Mutational analysis of an antibody Fv modelled against a yeast glutaredoxin domain

The target was a glutaredoxin domain-containing protein from Saccharomycetaceae, with the sequence: MVSQETINHVKDLINEKDVFVASKSYCPYSKAALNTLFTELNVPTSKALVLQVNQLPEGSDIQDALLELTGQRTVPNIYIKGKHIGGNDDLQILKQSGKLEKLLEGILE

The starting antibody Fv had the sequences: VH: EVQLVESGGGLVQPGGSLRLSCAASEFTLSYYWMSWVRQAPGKGLEWVSVIEDDGSTEYADSVKGRFTISRDSSKNTLYLQMNSLRAEDTAVYYCARHTGSLAFAYWGQGTLVTVSS VL: DIQMTQPPSPLFASVGDRVTITCRASQSIQNFLAWYQQKPGKAPKLLIYKASILHSGVPSRFSGSGSETEFTLTISSLQPDDFATYYCQQYKGSISTFGQGTKVEIK

Computed backbone of the complex, before any changes:
Amino acid sequence: MVSQETINHVKDLINEKDVFVASKSYCPYSKAALNTLFTELNVPTSKALVLQVNQLPEGSDIQDALLELTGQRTVPNIYIKGKHIGGNDDLQILKQSGKLEKLLEGILE
Amino acid sequence: EVQLVESGGGLVQPGGSLRLSCAASEFTLSYYWMSWVRQAPGKGLEWVSVIEDDGSTEYADSVKGRFTISRDSSKNTLYLQMNSLRAEDTAVYYCARHTGSLAFAYWGQGTLVTVSS
Amino acid sequence: DIQMTQPPSPLFASVGDRVTITCRASQSIQNFLAWYQQKPGKAPKLLIYKASILHSGVPSRFSGSGSETEFTLTISSLQPDDFATYYCQQYKGSISTFGQGTKVEIK
Repeated sequence: MVSQETINHVKDLINEKDVFVASKSYCPYSKAALNTLFTELNVPTSKALVLQVNQLPEGSDIQDALLELTGQRTVPNIYIKGKHIGGNDDLQILKQSGKLEKLLEGILE
Repeated sequence: EVQLVESGGGLVQPGGSLRLSCAASEFTLSYYWMSWVRQAPGKGLEWVSVIEDDGSTEYADSVKGRFTISRDSSKNTLYLQMNSLRAEDTAVYYCARHTGSLAFAYWGQGTLVTVSS
Repeated sequence: DIQMTQPPSPLFASVGDRVTITCRASQSIQNFLAWYQQKPGKAPKLLIYKASILHSGVPSRFSGSGSETEFTLTISSLQPDDFATYYCQQYKGSISTFGQGTKVEIK
């Protein structure tokens, strides 16, 4: 069972920057989401926090906290402006509808 | 094209054992959550087991302690070891790859297991 | 485990009908609900995930709604290709369960 302290820490991480992505370095869906945000749409890296949870000792605890907060343990796990977006499929749906660029207003320079 | 091909089904006696295989192509199996789902003749779908990308496993109560899900990354193959088989385990067994949202978008053709004297 | 309940089969319908299939969860699954279509001798096909999102390639006459414990699959105008069995599935967390299926048959 994940502690409330860990949940609160992850909430702080989610709100530290405009964009939060929990990722795994080998994950094809994580790679696609990061490409969309940082290569296709040019979100500045200074406005994002990307955690490669497979490379962090506390990575599993972070995923457990995200599961508790969102119902989603999988990666990518994406927040924009403190709102839970979901995974790569959710991100691509927002992009295709034009809503993703609107959500990123003020983040893109 | 993503492909999943099950094999290893057949006729087995109650109490017997059988190992199913699911060969994956066009993707690295260990990067995804993989599940076994079965369907008894004329019946509905029943989830059996999952192996997560990190190797964690879960099982339906009906098979817990008797079945073991595993994989071999070098062969890009998923396995289901079925022990202490019962008549009620008679079913077509599918392997399925989870999407990023954990629904099952990719399924094999299934392999039939018949448990009968 | 979370139990998923679908109405009794079969459900009889004609081409052009609006068809509604319900699914109830024994406890909240938020929106982690998928719908599958299956024809005899074939593997299931994913139609809808996250309760309401159409999977790629699925015709727009299919739609899903609901959250928490009550969910609905709707076919706005039934086509000949839509006579099949429909399953709901909860996938909240690592353990998954399916409903028993609802078969849509020609009237």

Residues were numbered sequentially along each chain rather than by an antibody scheme. Antibody residues carry the prefix VH or VL, and those without a prefix belong to the target. The site comprised loop residues K24 and Y26, helical residues P28 and Y29, a loop spanning G71 to P76, and G87 with the helical stretch N88 to D90. All structures, and all gains, losses and neutral effects described here, were estimated by computation rather than measured.

In the starting model, VH Y31, VH Y32 and VH D53 engaged the region from K24 to Y29, and VH R97 hydrogen-bonded to Y29. VH W33, VH G100 and VH L102 met T74, while VL F32 lay against G71. VH S101, VL Y49, VL K50 and VL I53 contacted D89, D90 and I93. Each design was made from, and compared with, the best sequence up to that point, termed the parent sequence.

Design 1 carried VH Y31->Q, replacing a CDR-H1 tyrosine that packed against Y26 and P28. The mutation was predicted to weaken binding and was not retained. The complex could not be modelled with confidence, leaving the glutamine's contacts unknown. A flexible polar side chain may have been a poor substitute for a flat ring against these two cyclic residues.

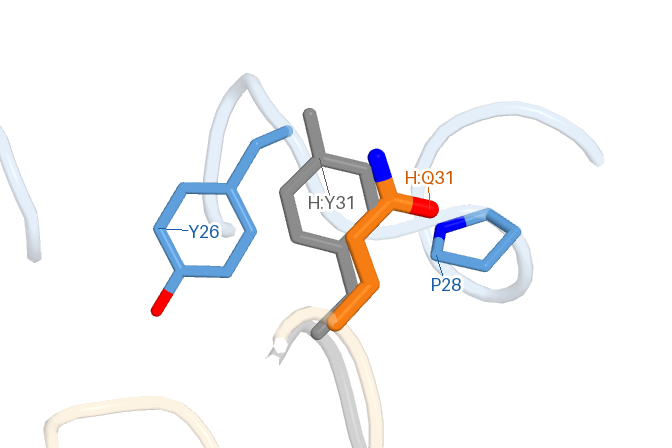
VH Y31->Q near Y26 and P28, with the old side chain in gray, the new one in orange and target residues in blue. Throughout, dashed lines are the polar contacts of just the one model drawn; the text goes by what most predictions agree on, which may be fewer bonds.

Design 2 combined VH Y31->F/VH D54->S. The tyrosine rested on Y26 and P28, while the CDR-H2 aspartate only grazed R73. Together the mutations were predicted to stabilize the complex, and this became the parent sequence. VH F31 kept both packing partners, VH S54 lightly touched Y26, and the hydrogen bond from VH S101 to D89 disappeared. The tyrosine hydroxyl therefore seemed dispensable, although the gain could not be assigned to either mutation.

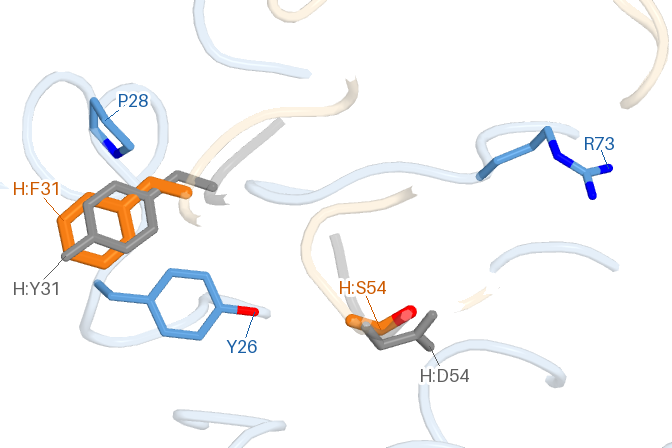
VH Y31->F/VH D54->S with target residues Y26, P28 and R73.

In design 3, VH G100->E added a side chain to a CDR-H3 glycine whose backbone, in the parent model, hydrogen-bonded to Y29. It was expected to enhance affinity greatly and was carried forward. The glutamate preserved that bond, packed against Y29, G87 and N88, and hydrogen-bonded to the backbone of N88 and D89. VH L102 gained contact with R73, while VL Y49 and VL I53 lost their packing on D89 and I93. Backbone amides at the start of a helix are good partners for a carboxylate, which probably outweighed repulsion from the nearby D89 side chain.

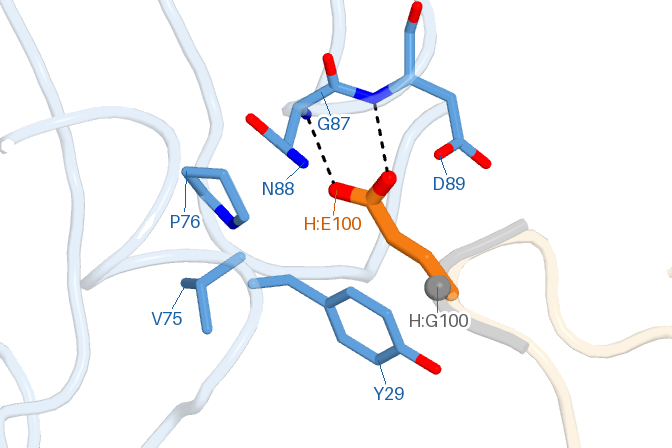
VH G100->E with target residues Y29, V75, P76, G87, N88 and D89.

Design 4 introduced VL G93->K/VL S94->Y at two CDR-L3 positions that only brushed R73. The pair was predicted to diminish binding and was set aside. The lysine found no stable partner, and the tyrosine remained in marginal contact with R73. Placing a positive charge near an arginine, or losing the flexibility of glycine, might have been costly, but the contacts did not establish a cause.

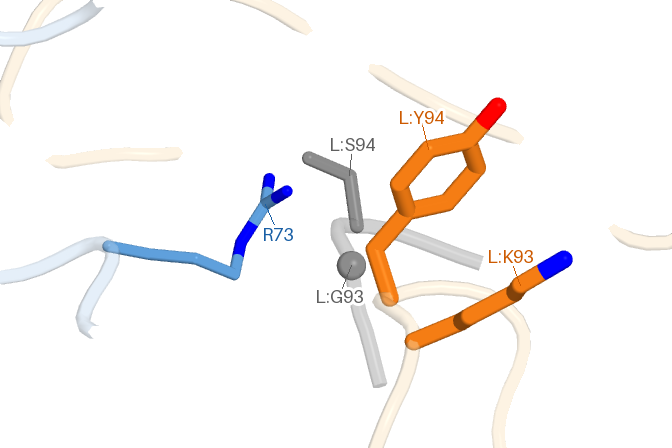
VL G93->K/VL S94->Y beside target residue R73.

Design 5 made the mutation VH D53->N in CDR-H2. The aspartate formed a salt bridge with K24 and both hydrogen-bonded to and packed against Y26. The change was predicted to destabilize the complex severely, and the parent sequence stood. Asparagine still packed on Y26 but made neither polar interaction. Because the two side chains are nearly the same size, the loss pointed to a need for the charged carboxylate itself.

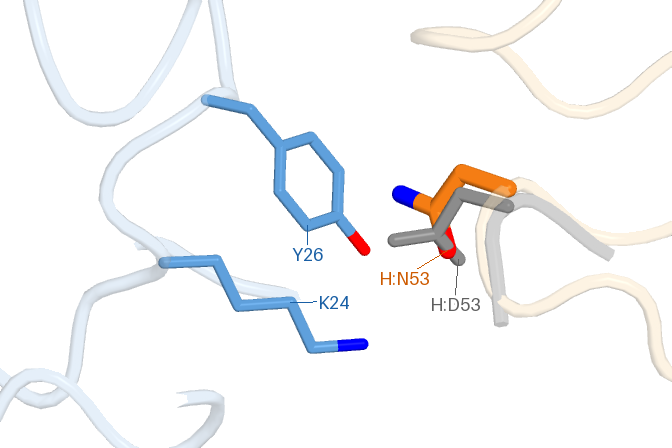
VH D53->N with target residues K24 and Y26.

In design 6, VH L102->W enlarged a CDR-H3 residue that lay against R73 and T74. Tryptophan was expected to reduce affinity sharply and was not adopted. It packed on the same two residues, and contacts reappeared between VH S101 and D89 and between VL I53 and I93. These contacts did not explain the decline, although the bulky indole may have altered how the Fv sat on the target.

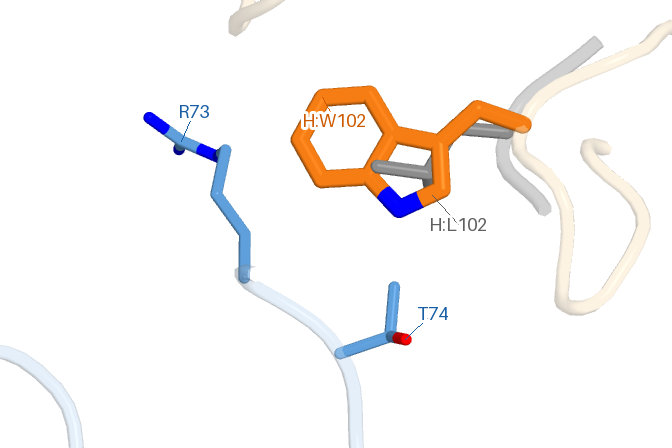
VH L102->W with target residues R73 and T74.

Design 7 paired VH E100->A/VL S94->A. The glutamate packed among Y29, G87 and N88 and bonded to the backbone of N88 and D89, whereas the serine scarcely reached R73. This combination was predicted to be highly damaging and was discarded. No reliable binding geometry emerged. Alanine cannot make the glutamate's side-chain hydrogen bonds, which offered the likelier explanation, though the two mutations were not separated.

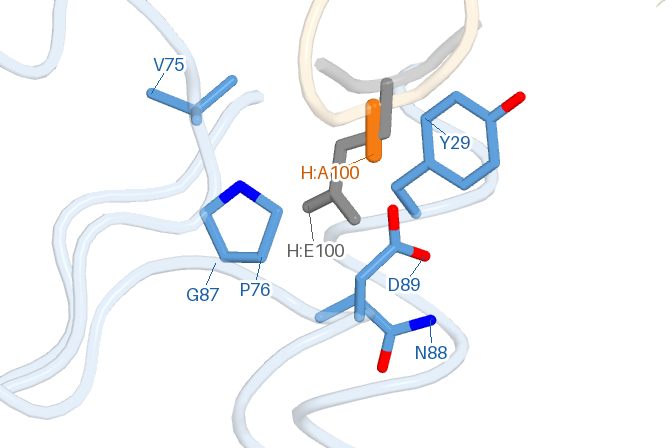
VH E100->A with target residues Y29, V75, P76, G87, N88 and D89.

Design 8 carried VH D53->Y, exchanging the acidic partner of K24 and Y26 for an aromatic residue. It was predicted to weaken binding greatly, so the aspartate stayed. The placement of the Fv became uncertain. Like asparagine, tyrosine lacks the charge needed to pair with K24, and its size may have added a steric penalty.

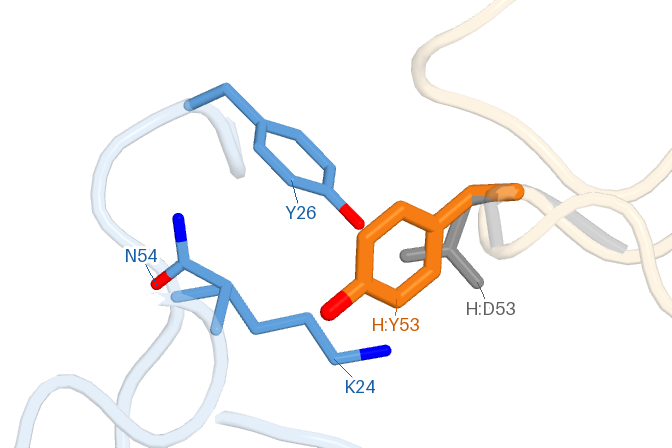
VH D53->Y, superimposed on the parent's pose, with target residues K24, Y26 and N54.

Design 9 introduced VH F31->D/VH L102->F, altering the ring that covered Y26 and P28 and the leucine that met R73 and T74. The pair was expected to reduce affinity substantially and was dropped. The model was too uncertain for contacts to be read. Either mutation could have been responsible, since a polar residue at VH 31 and an aromatic one at VH 102 had each been unfavorable alone.

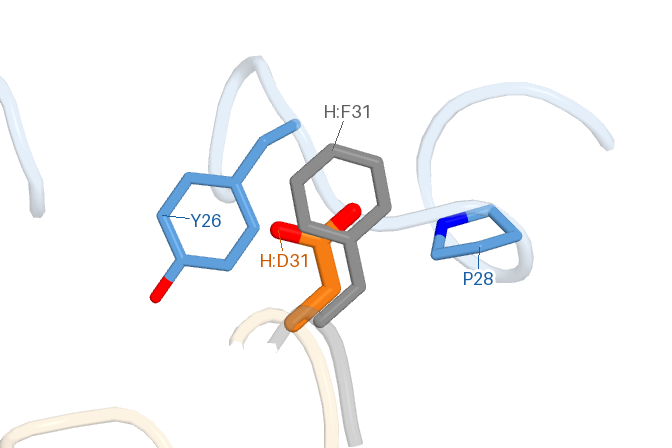
VH F31->D with target residues Y26 and P28.

In design 10, VL S94->E placed an acidic residue where serine had made glancing contact with R73. The mutation was predicted to be tolerated, with essentially no change in binding, and the parent sequence was kept. Glutamate likewise only skimmed R73 and formed no salt bridge. Having opposite charges in the same vicinity was apparently not enough at this edge of the interface.

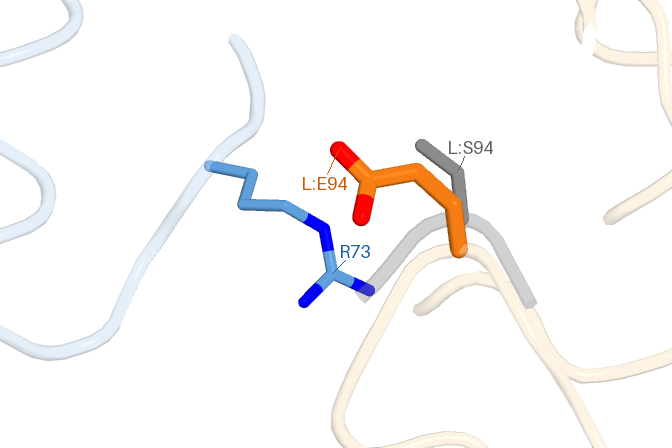
VL S94->E beside target residue R73.

Design 11 made the mutation VH E100->F, replacing the residue that lay against Y29 and G87 and hydrogen-bonded to the N88 and D89 backbone. Phenylalanine was predicted to destabilize the complex markedly and was rejected. No dependable pose was obtained. A ring offers packing surface but cannot replace the carboxylate's hydrogen bonds, and it may also have been too broad for the space.

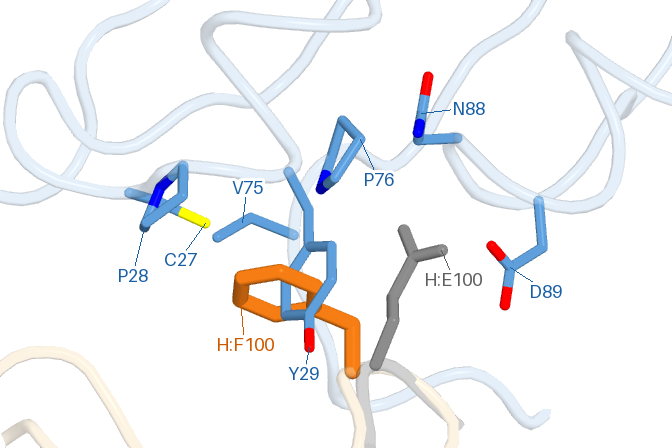
VH E100->F, superimposed on the parent's pose, with target residues C27, P28, Y29, V75, P76, N88 and D89.

Design 12 combined VH Y32->G/VH S54->G. The CDR-H1 tyrosine packed against P28 and Y29, and the serine lightly touched Y26. These mutations were predicted to diminish binding considerably and were not kept. VH G32 had no lasting contact with the target, while VH G54 stayed marginally in touch with Y26. The hydrogen bond from VH D53 to Y26 and the salt bridge from VL K50 to D90 were also lost. Removing the ring may thus have loosened the wider interface, although the second glycine could have contributed.

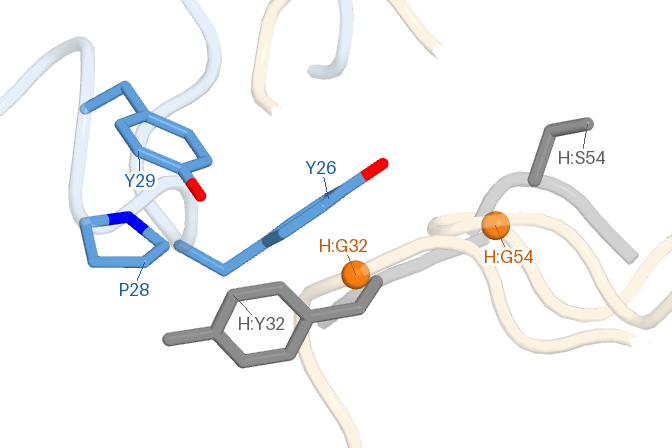
VH Y32->G/VH S54->G with target residues Y26, P28 and Y29.

Design 13 carried VH F31->S/VH D53->L, changing both the ring on Y26 and P28 and the aspartate bonded to K24 and Y26. The combination was predicted to be very damaging, and the parent sequence remained. The Fv could not be positioned reliably. The result agreed with earlier losses of the ring and of the charge, without showing which mattered more.

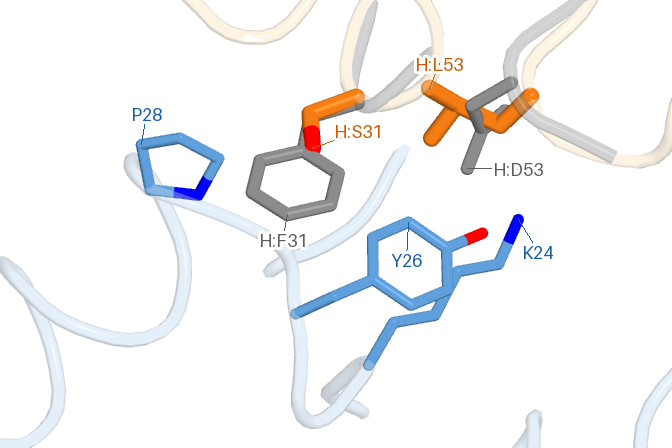
VH F31->S/VH D53->L, superimposed on the parent's pose, with target residues K24, Y26 and P28.

In design 14, VH Y32->P/VL S94->D replaced the tyrosine lying on P28 and Y29 and the serine at the fringe of R73. The pair was expected to reduce affinity greatly and was not taken forward. Proline made no persistent target contact. VL D94, however, packed against R73 and formed a salt bridge with it, and VH D53 gained packing on K24. Any benefit from these additions was probably overwhelmed by loss of the tyrosine or by distortion of CDR-H1.

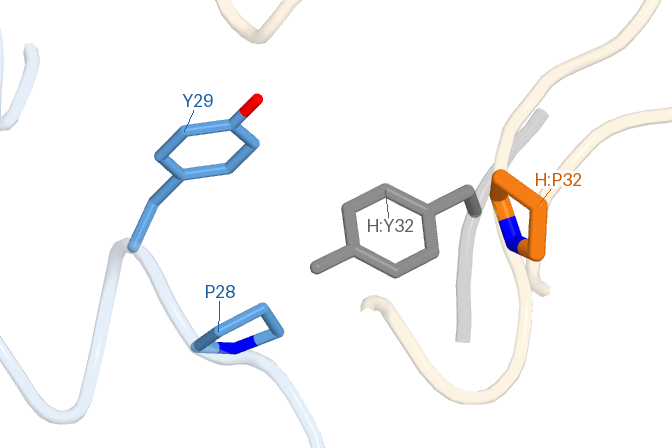
VH Y32->P with target residues P28 and Y29.

Design 15 paired VH R97->I/VL G93->Y. In the parent model, the CDR-H3 arginine made only slight contact with Y29, as did the glycine with R73. The mutations were predicted to weaken binding severely and were discarded. Neither new residue engaged the target consistently, and VH L102 lost its packing on R73. So large an effect from peripheral residues suggested that one or both helped to shape their loops.

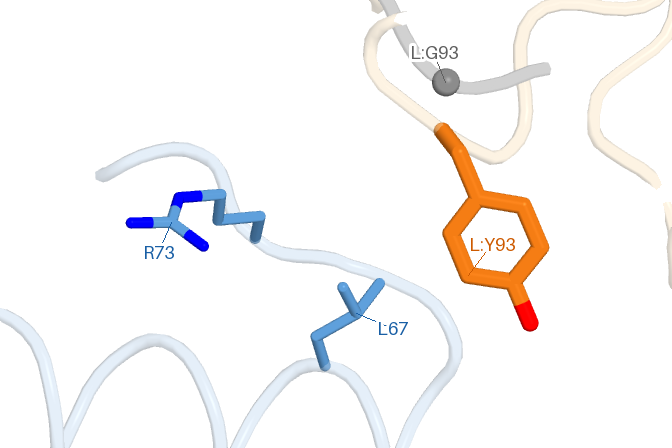
VL G93->Y with target residues L67 and R73.

Design 16 introduced VH S56->N/VH T99->N. The CDR-H2 serine had no regular target partner, and the CDR-H3 threonine just reached Y29. The pair was predicted to strengthen binding, and this design became the parent sequence. VH N56 remained clear of the target, and VH N99 still only grazed Y29. The contacts therefore left the gain unexplained, and neither mutation could be credited alone.

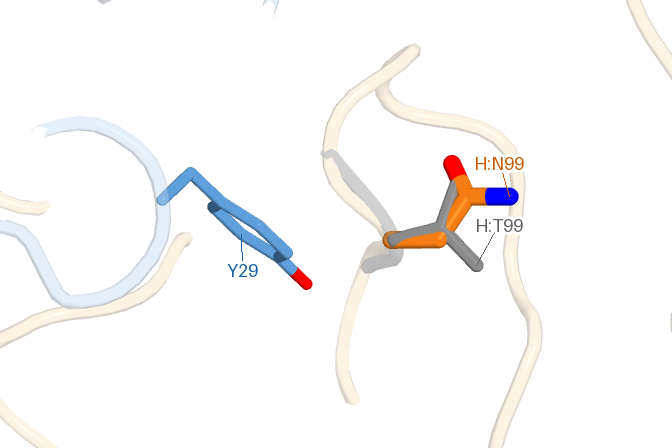
VH T99->N beside target residue Y29.

Design 17 combined VH E100->D/VL G93->A, shortening the acid that contacted Y29, G87, N88 and D89 and adding a methyl group to the glycine bordering R73. It was predicted to diminish binding sharply and was not retained. Aspartate kept the hydrogen bonds to the N88 and D89 backbone and still packed on Y29. It now packed against D89 instead of G87 and N88, and its own backbone bonded to T74 instead of Y29. VL A93 had no stable contact, while VL F32 regained G71. The shorter side chain may have pulled CDR-H3 out of position, but the alanine could also have been responsible, as every design replacing VL G93 had fared worse.

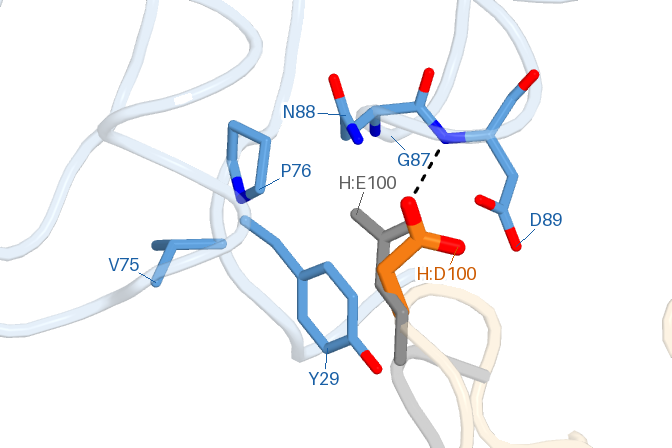
VH E100->D with target residues Y29, V75, P76, G87, N88 and D89.

The best sequence overall was design 16, which carried VH Y31->F/VH D54->S/VH S56->N/VH T99->N/VH G100->E. Its interface was modelled with confidence, and it was predicted to bind far more strongly than the starting Fv.

Its sequences were: VH: EVQLVESGGGLVQPGGSLRLSCAASEFTLSFYWMSWVRQAPGKGLEWVSVIEDSGNTEYADSVKGRFTISRDSSKNTLYLQMNSLRAEDTAVYYCARHNESLAFAYWGQGTLVTVSS VL: DIQMTQPPSPLFASVGDRVTITCRASQSIQNFLAWYQQKPGKAPKLLIYKASILHSGVPSRFSGSGSETEFTLTISSLQPDDFATYYCQQYKGSISTFGQGTKVEIK

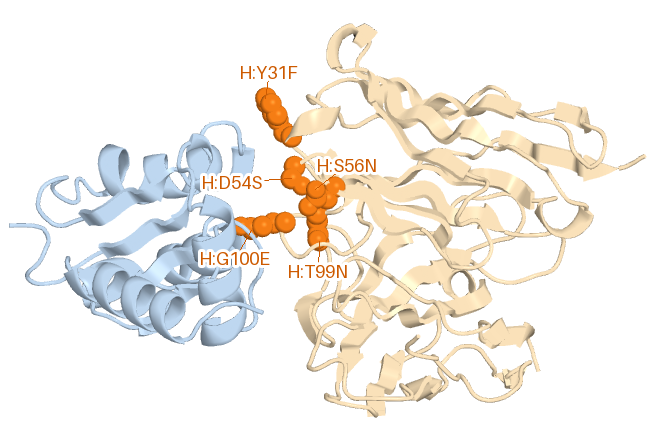
The final complex, with the target in pale blue, the Fv in pale orange and side chains that differ from the start as orange spheres.

Taken together, the predictions favored two well-placed carboxylates flanking an aromatic patch. Glutamate at VH 100 reached the backbone of N88 and D89 while packing against Y29, G87 and N88, and aspartate at VH 53 paired with K24 and Y26. Between them, phenylalanine at VH 31 and tyrosine at VH 32 covered Y26, P28 and Y29. Leucine was preferred at VH 102, against R73 and T74. VH W33 on R73 and the salt bridge from VL K50 to D90 completed the interface, though neither antibody residue was varied.

The predictions argued against neutralizing VH D53, removing either CDR-H1 ring or placing an aromatic residue at VH 102. They also disfavored phenylalanine at VH 100 and, on evidence from paired mutations only, shortening that glutamate or replacing VH R97 or VL G93. VL 94 tolerated glutamate, but neither acid tried there gave a design with better predicted binding.